# Designing a minibinder against a Paracoccus BLUF domain-containing protein

The target is a BLUF domain-containing protein from Paracoccus.

Target sequence: MYLRPNGQSARRDRQMNTQAGTLRASTAGQLVSVLYRSHALLSRDAFEASGAPAQFAANNRLRGITGYLHIEDGMFYQHLEGEAGAIGPLWNAIAADPRHRDVTEIGGGAIATRRFDRWAMGYNASDHRSLFDWTARSGLSLKGRHYAQVLTAFLEYASAGARVPA

Starting binder: MSLEEKMKKKALKVASIALGTDDVDLELIEVYPNGEIRFDIRNPKTGIEVIVFVDKKLRISLFLQ

Predicted structure:
């Protein structure tokens, strides 16, 4: 169900900025990131009941991939980081996943350091860390020219949820 | 079943999937003022930890080590 973006500027490669030239030019140790949004084709309750958030976390840990996944109001938002050799296949699997549609790459590319290196994957669907409440309070917009930076800032904010133990 | 029991059951189910085993240790339960509960759960064989937050609407956040 993940399809290439309509409108097709792409060729590309599904592997985003990592395709053919870029990914092949990267070494196995080259760190890359992907930021995307998509329309969920199942409810939050069904997604959680399927075990997918926990299974994605387990799989990402095994692949050396870090990041954060947020679901709110029928949309998935996710940031992924890892070596190019691990991210490429995962991105292809995401594009083909039937649990969502209209997968839109918002940003990505080579990175010098990870943003989410404490945890293999964070996941949040809790009302305590709503993207839309956060942007409203911050005076920010997900429809502006800087929405990739805004979304990344939110995901970093949300990922701080694993706070000091009691 | 009470809400708190439902929250704990969900946290353990999430943790078992994330850790790949039902043989897990529940190491911490912390209740927050807003009613969210944090569960720190560890696989004793590997030492890998997952932290699961469950809110009163049974929504989760999770963080796998």
């Amino acid at each position: 169900m993940y399809l290439r973006p309509n409108g097709q500027s792409a060729r590309r490669d599904r592997q985003m900025n990592t395709q053919a030239g870029t990914l092949r030019a990267s070494t196995a140790g080259q760190l890359v990131s992907v930021l995307y949004r998509s329309h969920a084709l199942l409810s939050r309750d069904a997604f959680e009941a399927s075990g997918a958030p926990a299974q994605f976390a387990a799989n990402n840990r095994l692949r050396g991939i870090t990041g954060y996944l947020h679901i709110e109001d029928g949309m998935f938002y996710q940031h992924l980081e890892g070596e190019a050799g691990a991210i490429g296949p995962l991105w292809n699997a995401i594009a083909a996943d039937p649990r969502h549609r209209d997968v839109t790459e918002i940003g990505g590319g080579a990175i010098a350091t990870r943003r989410f290196d404490r945890w293999a994957m964070g996941y949040n669907a809790s009302d305590h860390r709503s993207l839309f409440d956060w942007t409203a309070r911050s005076g920010l917009s997900l429809k502006g020219r800087h929405y990739a930076q805004v979304l990344t800032a939110f995901l970093e904010y949300a990922s701080a949820g694993a706070r000091v133990p009691a | 079943m009470s809400l708190e029991e439902k929250m704990k059951k969900k946290a353990l189910k999430v943790a078992s999937i994330a850790l790949g085993t039902d043989d897990v240790d529940l190491e911490l339960i912390e209740v927050y003022p807003n009613g969210e509960i944090r569960f720190d759960i560890r696989n004793p064989k590997t030492g890998i930890e997952v932290i699961v937050f469950v809110d009163k609407k049974l929504r989760i956040s999770l963080f796998l080590q």

All structures and binding effects here are computed estimates, with no experiment behind them.

## 1. N34Q/R59Q/I60N

The binder's loop residue Asn34 hydrogen-bonds to target His128. On binder strand 4, Arg59 forms a salt bridge with target Asp127, while Ile60 rests against target Glu48 and Tyr123. The modelled interface deteriorates sharply, leaving no reliable placement. Losing a charge pair and putting an amide at a packing position could each contribute.

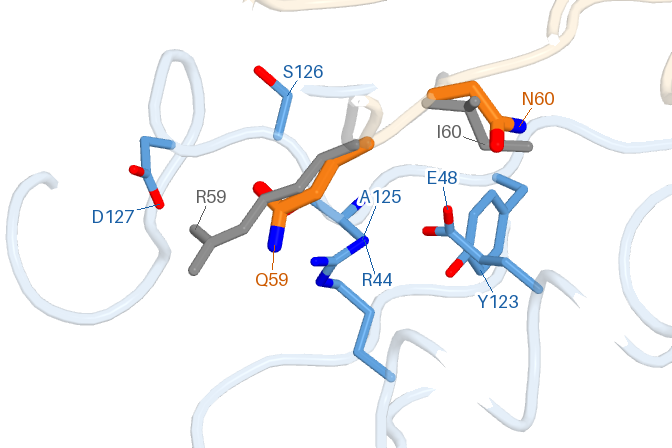
I60N and R59Q overlaid on the starting pose near target Arg44, Glu48, Tyr123 and Asp127, with old side chains gray, new ones orange and target residues blue. Each close-up shows one of several predicted models, with close polar atoms joined by dashes; the description keeps to bonds found in a majority of the models.

## 2. I51L

Ile51, on binder strand 3, lies against target Trp119. Predicted binding is essentially unchanged, and the starting design remains the current lead. Leucine keeps that contact and reaches target Ala162, perhaps offsetting hydrogen bonds lost from binder Arg38 and Asp55.

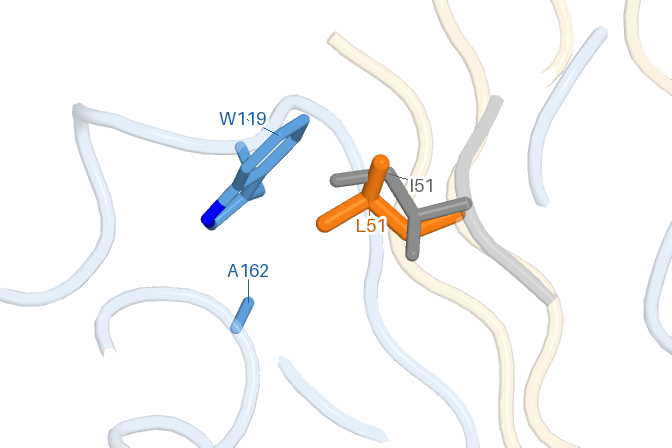
I51L with target Trp119 and Ala162.

## 3. R59Q/L64W

Binder Arg59 pairs with target Asp127. Leu64, further along strand 4, packs against target Ala57 and Arg61 and bonds to the backbone of Ala120 and Met121. This mutant is a much poorer predicted binder. Tryptophan keeps the backbone bonds but spreads toward target Pro53 and Tyr123, Gln59 has no salt bridge, and the binder shifts. The larger ring may force that move, though its effect is not isolated.

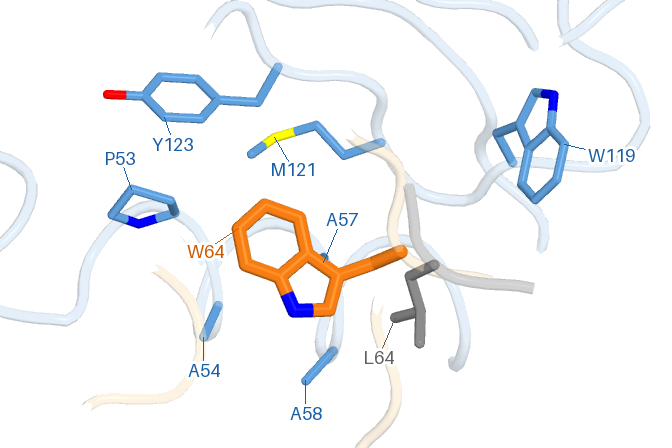
L64W among target Pro53, Ala54, Ala57, Met121 and Tyr123.

## 4. I17Y/I48L

Ile17, in the binder's helix, touches target Ala54 and Gln55, and Ile48 on strand 3 touches target Arg61. By the model, the mutant is far less likely to bind. No dependable pose emerges. Tyrosine may be too bulky between the helices, but the leucine could also be responsible.

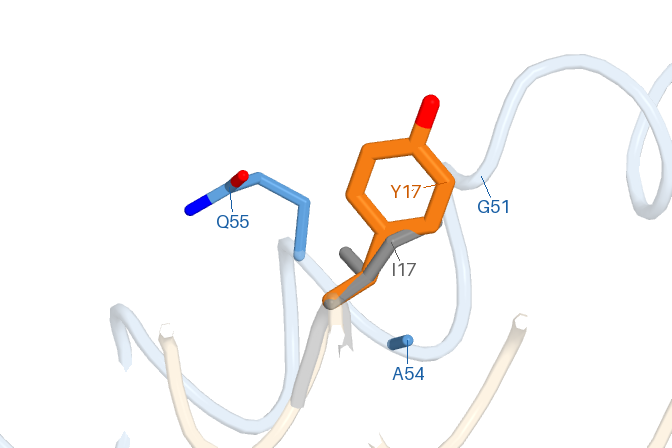
I17Y overlaid on the starting pose beside target Gly51, Ala54 and Gln55.

## 5. I51G/Q65E

Binder Ile51 and the terminal Gln65 contact target Trp119, and the Gln65 backbone hydrogen-bonds to target Arg61. The result is expected to be a much weaker binder, with no trustworthy pose. Since leucine was tolerated at 51, glycine plausibly removes needed hydrophobic surface and loosens the strand, although the added charge at 65 may matter too.

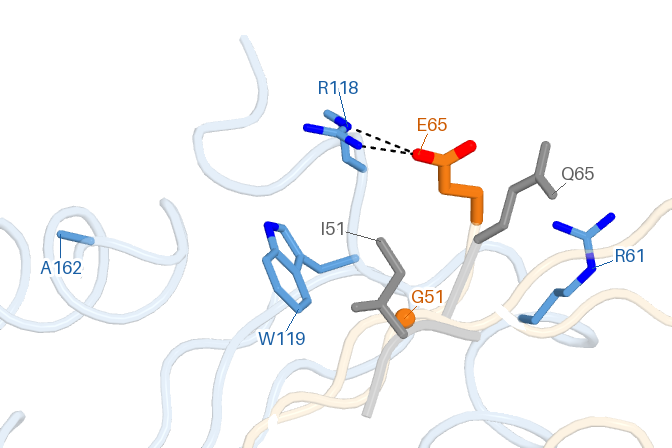
Q65E and I51G near target Arg61, Arg118, Trp119 and Ala162.

## 6. E36Q

Glu36, on binder strand 2, leans on target His128. The modelled interface improves, and this mutant becomes the current lead. Gln36 itself only grazes target His128 and Ala166, so the gain seems indirect. Binder Asp55 and Ser61 now hydrogen-bond to His128 and Arg59 pairs with target Asp45, while binder Asn34 leaves His128 and Lys10 loses its salt bridge to target Glu48.

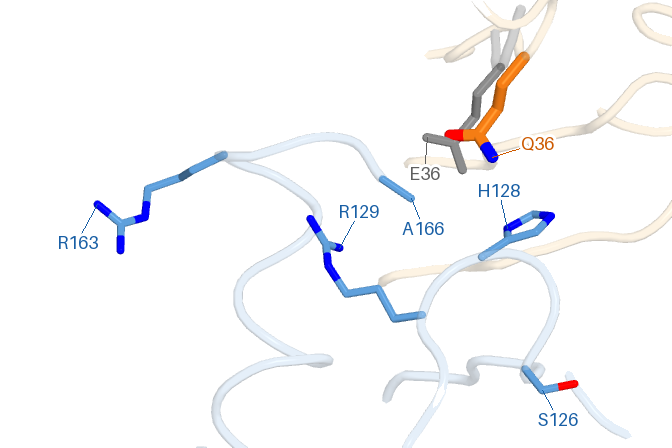
E36Q with target Ser126, His128, Arg129 and Ala166.

## 7. I60T/L64N

Binder Ile60 packs against target Glu48 and Tyr123, and Leu64 against target Ala57 and Arg61. Predicted binding falls steeply, and the binder cannot be placed with confidence. Both substitutions make strand 4 more polar where it meets the target, which probably costs hydrophobic packing.

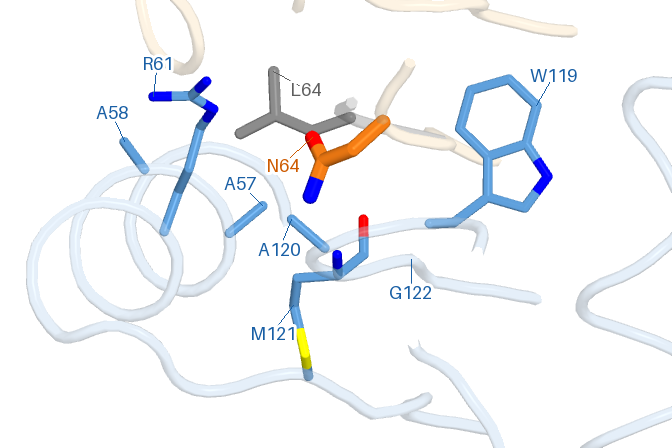
L64N overlaid on the lead's pose near target Ala57, Arg61 and Met121.

## 8. K13F

Lys13, in the binder's helix, has no persistent contact with the target. The mutant is much less likely to bind, by the model, and finds no convincing pose. The contacts do not explain this, though an exposed phenyl ring might encourage competing orientations.

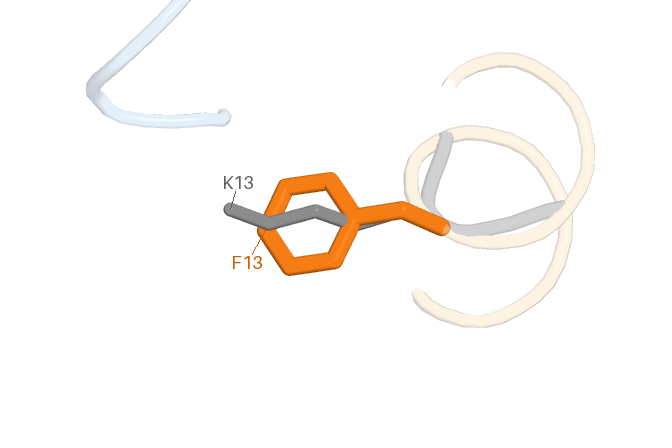
K13F overlaid on the lead's pose, with no target residue near enough to draw.

## 9. F53Y

Phe53, on binder strand 3, sits against target Gly161, Ala162 and Pro165. The modelled interface holds about level, so the mutation is not carried forward. Tyrosine exchanges that packing for a hydrogen bond to the Gly161 backbone, apparently an even trade.

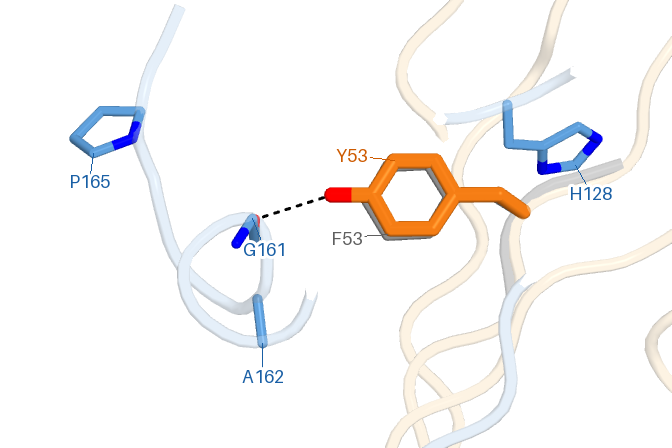
F53Y beside target His128, Gly161, Ala162 and Pro165.

## 10. K45E/V50I/L62F

Binder Lys45, in a loop, and Val50, on strand 3, make no lasting target contact. Leu62, midway along strand 4, packs against target Pro53, Ala54 and Tyr123. The combination is a better predicted binder and takes over as the current lead.

Phe62 keeps those contacts and extends to target Ala57, while Glu45 and Ile50 stay clear of the target. Salt bridges also form from binder Lys10 and Lys57 to target Glu48 and Asp127, respectively. Fuller occupation of the hydrophobic patch is a likely reason, but the mutations were not tested separately.

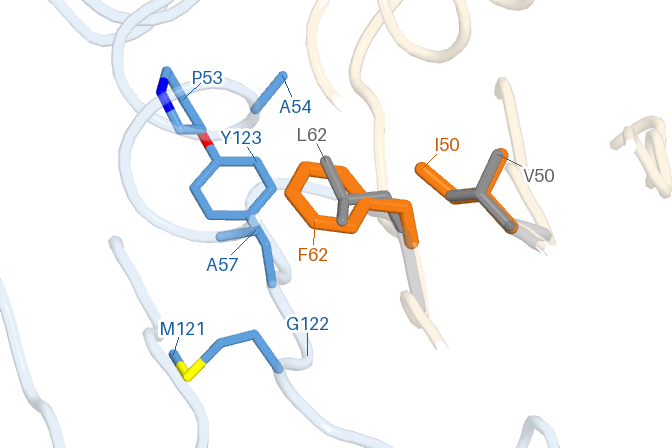
L62F and V50I near target Pro53, Ala54, Ala57 and Tyr123.

## 11. I17V/I60L/L64V

Binder Ile17 meets target Ala54 and Gln55, Ile60 meets Glu48 and Tyr123, and Leu64 meets Ala57 and Arg61. The mutant is expected to be a weaker binder. Val17 and Leu60 retain their partners, whereas Val64 keeps only its backbone bonds, suggesting that valine is too short to reach the target helix.

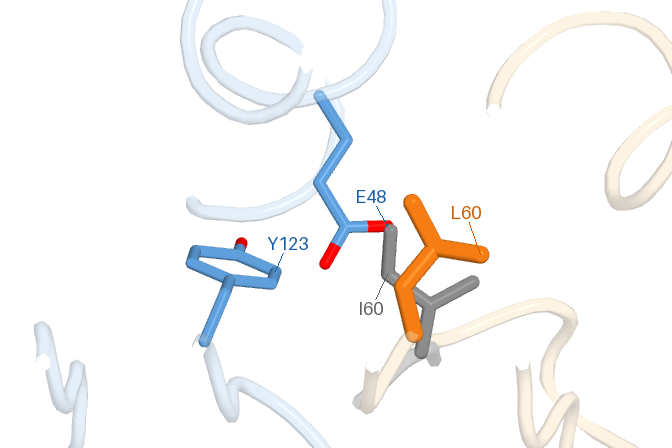
I60L with target Glu48 and Tyr123.

## 12. K13F/N34D

In the current lead, binder Lys13 just brushes target Ala49, and Asn34 again hydrogen-bonds to target His128. The modelled interface deteriorates greatly. The binder adopts a different pose, with Phe13 against target Leu131, Phe132, Thr135 and Leu142, and Asp34 without a regular partner. Together with mutant 8, this suggests that phenylalanine here undermines the original binding mode.

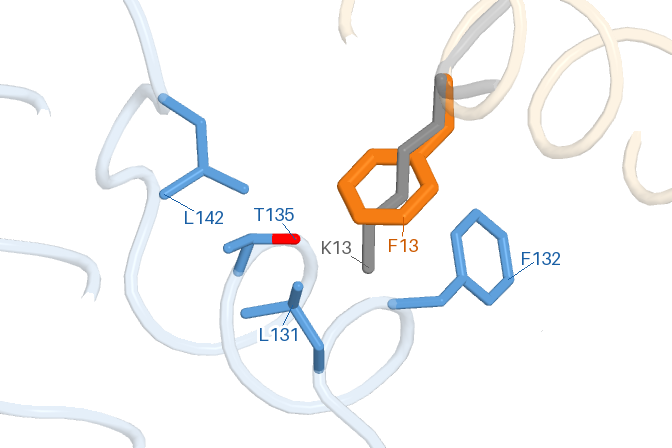
K13F beside target Leu131, Phe132, Thr135 and Leu142, with the earlier binder overlaid on the mutant's pose.

## 13. N34H/L64Y

Binder Asn34 engages target His128, and Leu64 combines side-chain packing with backbone bonds to target Ala120 and Met121. This is a far poorer predicted binder. His34 leaves His128. Tyr64 still touches target Ala57 and Arg61 and hydrogen-bonds to the Ala58 backbone, but its strand pairing is gone, as is binder Ile51's contact with target Trp119. The ring may pry the strand end away, though His34 could share the blame.

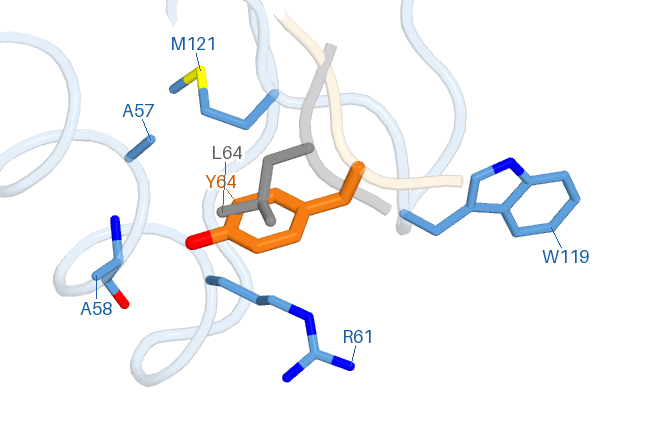
L64Y among target Ala57, Ala58, Arg61, Trp119 and Met121.

## 14. L64N

Binder Leu64, which packs against target Ala57 and Arg61, now changes alone. By the model, binding becomes far less likely, and no reliable pose remains. Asparagine is close to leucine in size, so its polarity is the probable problem. This mutation could by itself account for the result of mutant 7.

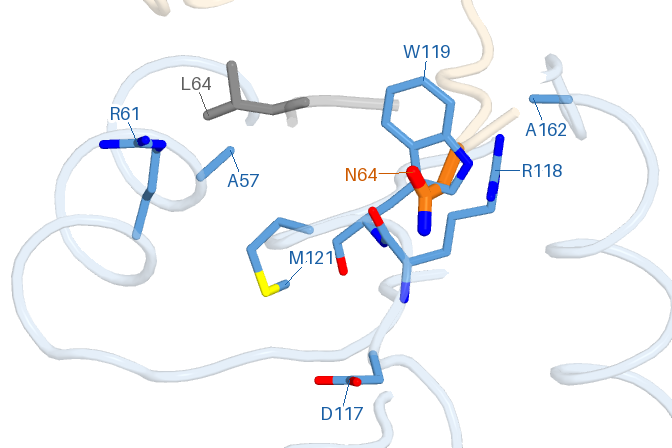
L64N overlaid on the lead's pose near target Ala57, Arg61, Trp119 and Met121.

## 15. V14T/Q36E

Val14, in the binder's helix, lightly touches target Ala54, and Gln36 now rests on target His128. The mutant is expected to be a stronger binder and becomes the current lead.

Thr14 remains peripheral. The restored Glu36 keeps the His128 contact and adds a salt bridge to target Arg129, against which binder Phe53 also settles. Glutamate lacked that bridge in the starting design, which may explain why glutamine was favored in mutant 6, although a contribution from Thr14 cannot be excluded.

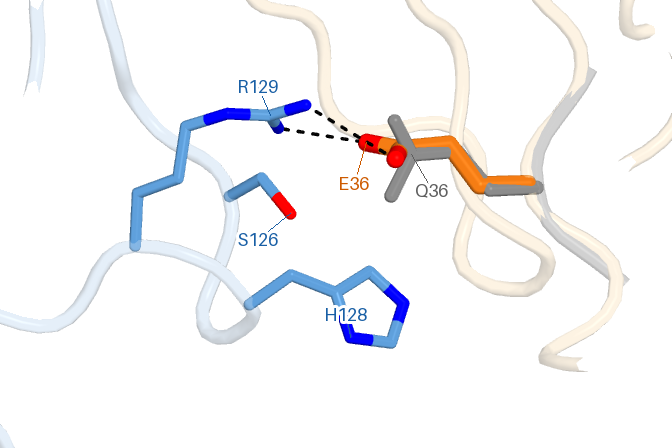
Q36E with target Ser126, His128 and Arg129.

## 16. F62W

Binder Phe62 covers target Pro53, Ala54, Ala57 and Tyr123. The modelled interface deteriorates markedly. Tryptophan keeps these contacts and reaches target Met121, but binder Ala18 parts from target Ala54 and binder Phe53 from target Arg129. The indole seems to overfill a site that accommodates leucine or phenylalanine.

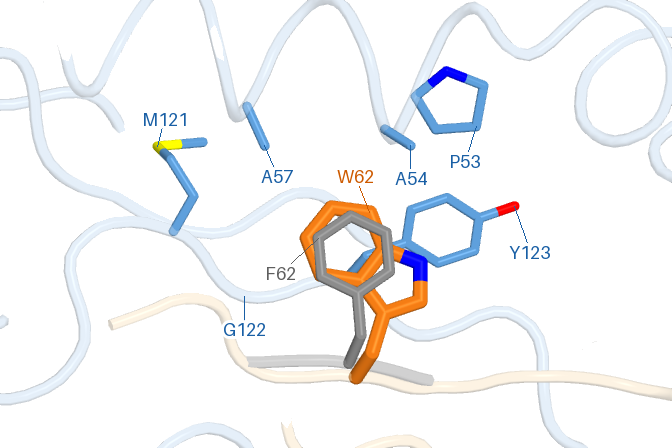
F62W among target Pro53, Ala54, Ala57, Met121 and Tyr123.

## 17. E30M/E36D

Glu30, on binder strand 1, skims target Pro165 and Ala166, while Glu36 pairs with target Arg129. The outcome is a much weaker predicted binder. Met30 hardly engages the target. Asp36 hydrogen-bonds to target His128 but loses the salt bridge, and binder Phe53 and Ser61 also let go of Arg129. Aspartate is probably too short to hold that arginine, though Met30's role is not separated.

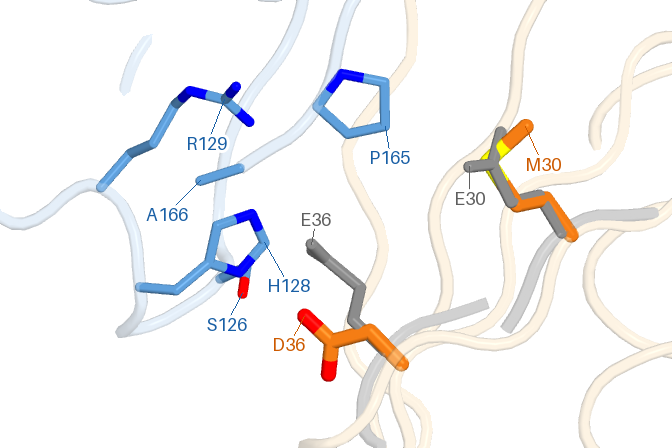
E36D and E30M near target His128, Arg129, Pro165 and Ala166.

## What this target wants from a binder

The best design is mutant 15, which differs from the start by V14T/K45E/V50I/L62F. It is a far better predicted binder, with a confidently modelled interface.

Final binder: MSLEEKMKKKALKTASIALGTDDVDLELIEVYPNGEIRFDIRNPETGIEIIVFVDKKLRISFFLQ

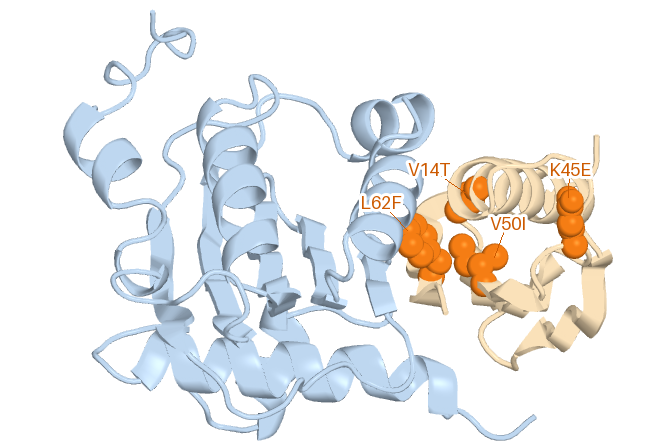
The final complex, with the target pale blue, the binder pale orange and side chains that differ from the start as orange spheres.

The predictions favor a binder whose strand 4 pairs with the target backbone between Ala120 and Ala125 and carries well-fitted hydrophobic side chains. Binder Ile60 lies against target Tyr123, Phe62 on the patch around Pro53, Ala54 and Ala57, and Leu64 against Ala57 and Arg61. Phe63, never varied, packs on target Tyr68 and Trp119. Binder Ile17 and Ala18 meet target Ala54, and either isoleucine or leucine suits position 51 beside Trp119.

At the polar edge, the models favor binder Lys10 opposite target Glu48, Lys57 opposite Asp127, and Asn34 beside His128. Glutamate suits position 36 when it can reach target Arg129.

The clearest predicted liabilities in the binder are asparagine at 64, tryptophan at 62 and phenylalanine at 13. Aromatics or valine at 64, polar residues at 60, glutamine at 59, tyrosine at 17, glycine at 51 and aspartate at 36 also look unfavorable, but appeared only alongside other mutations.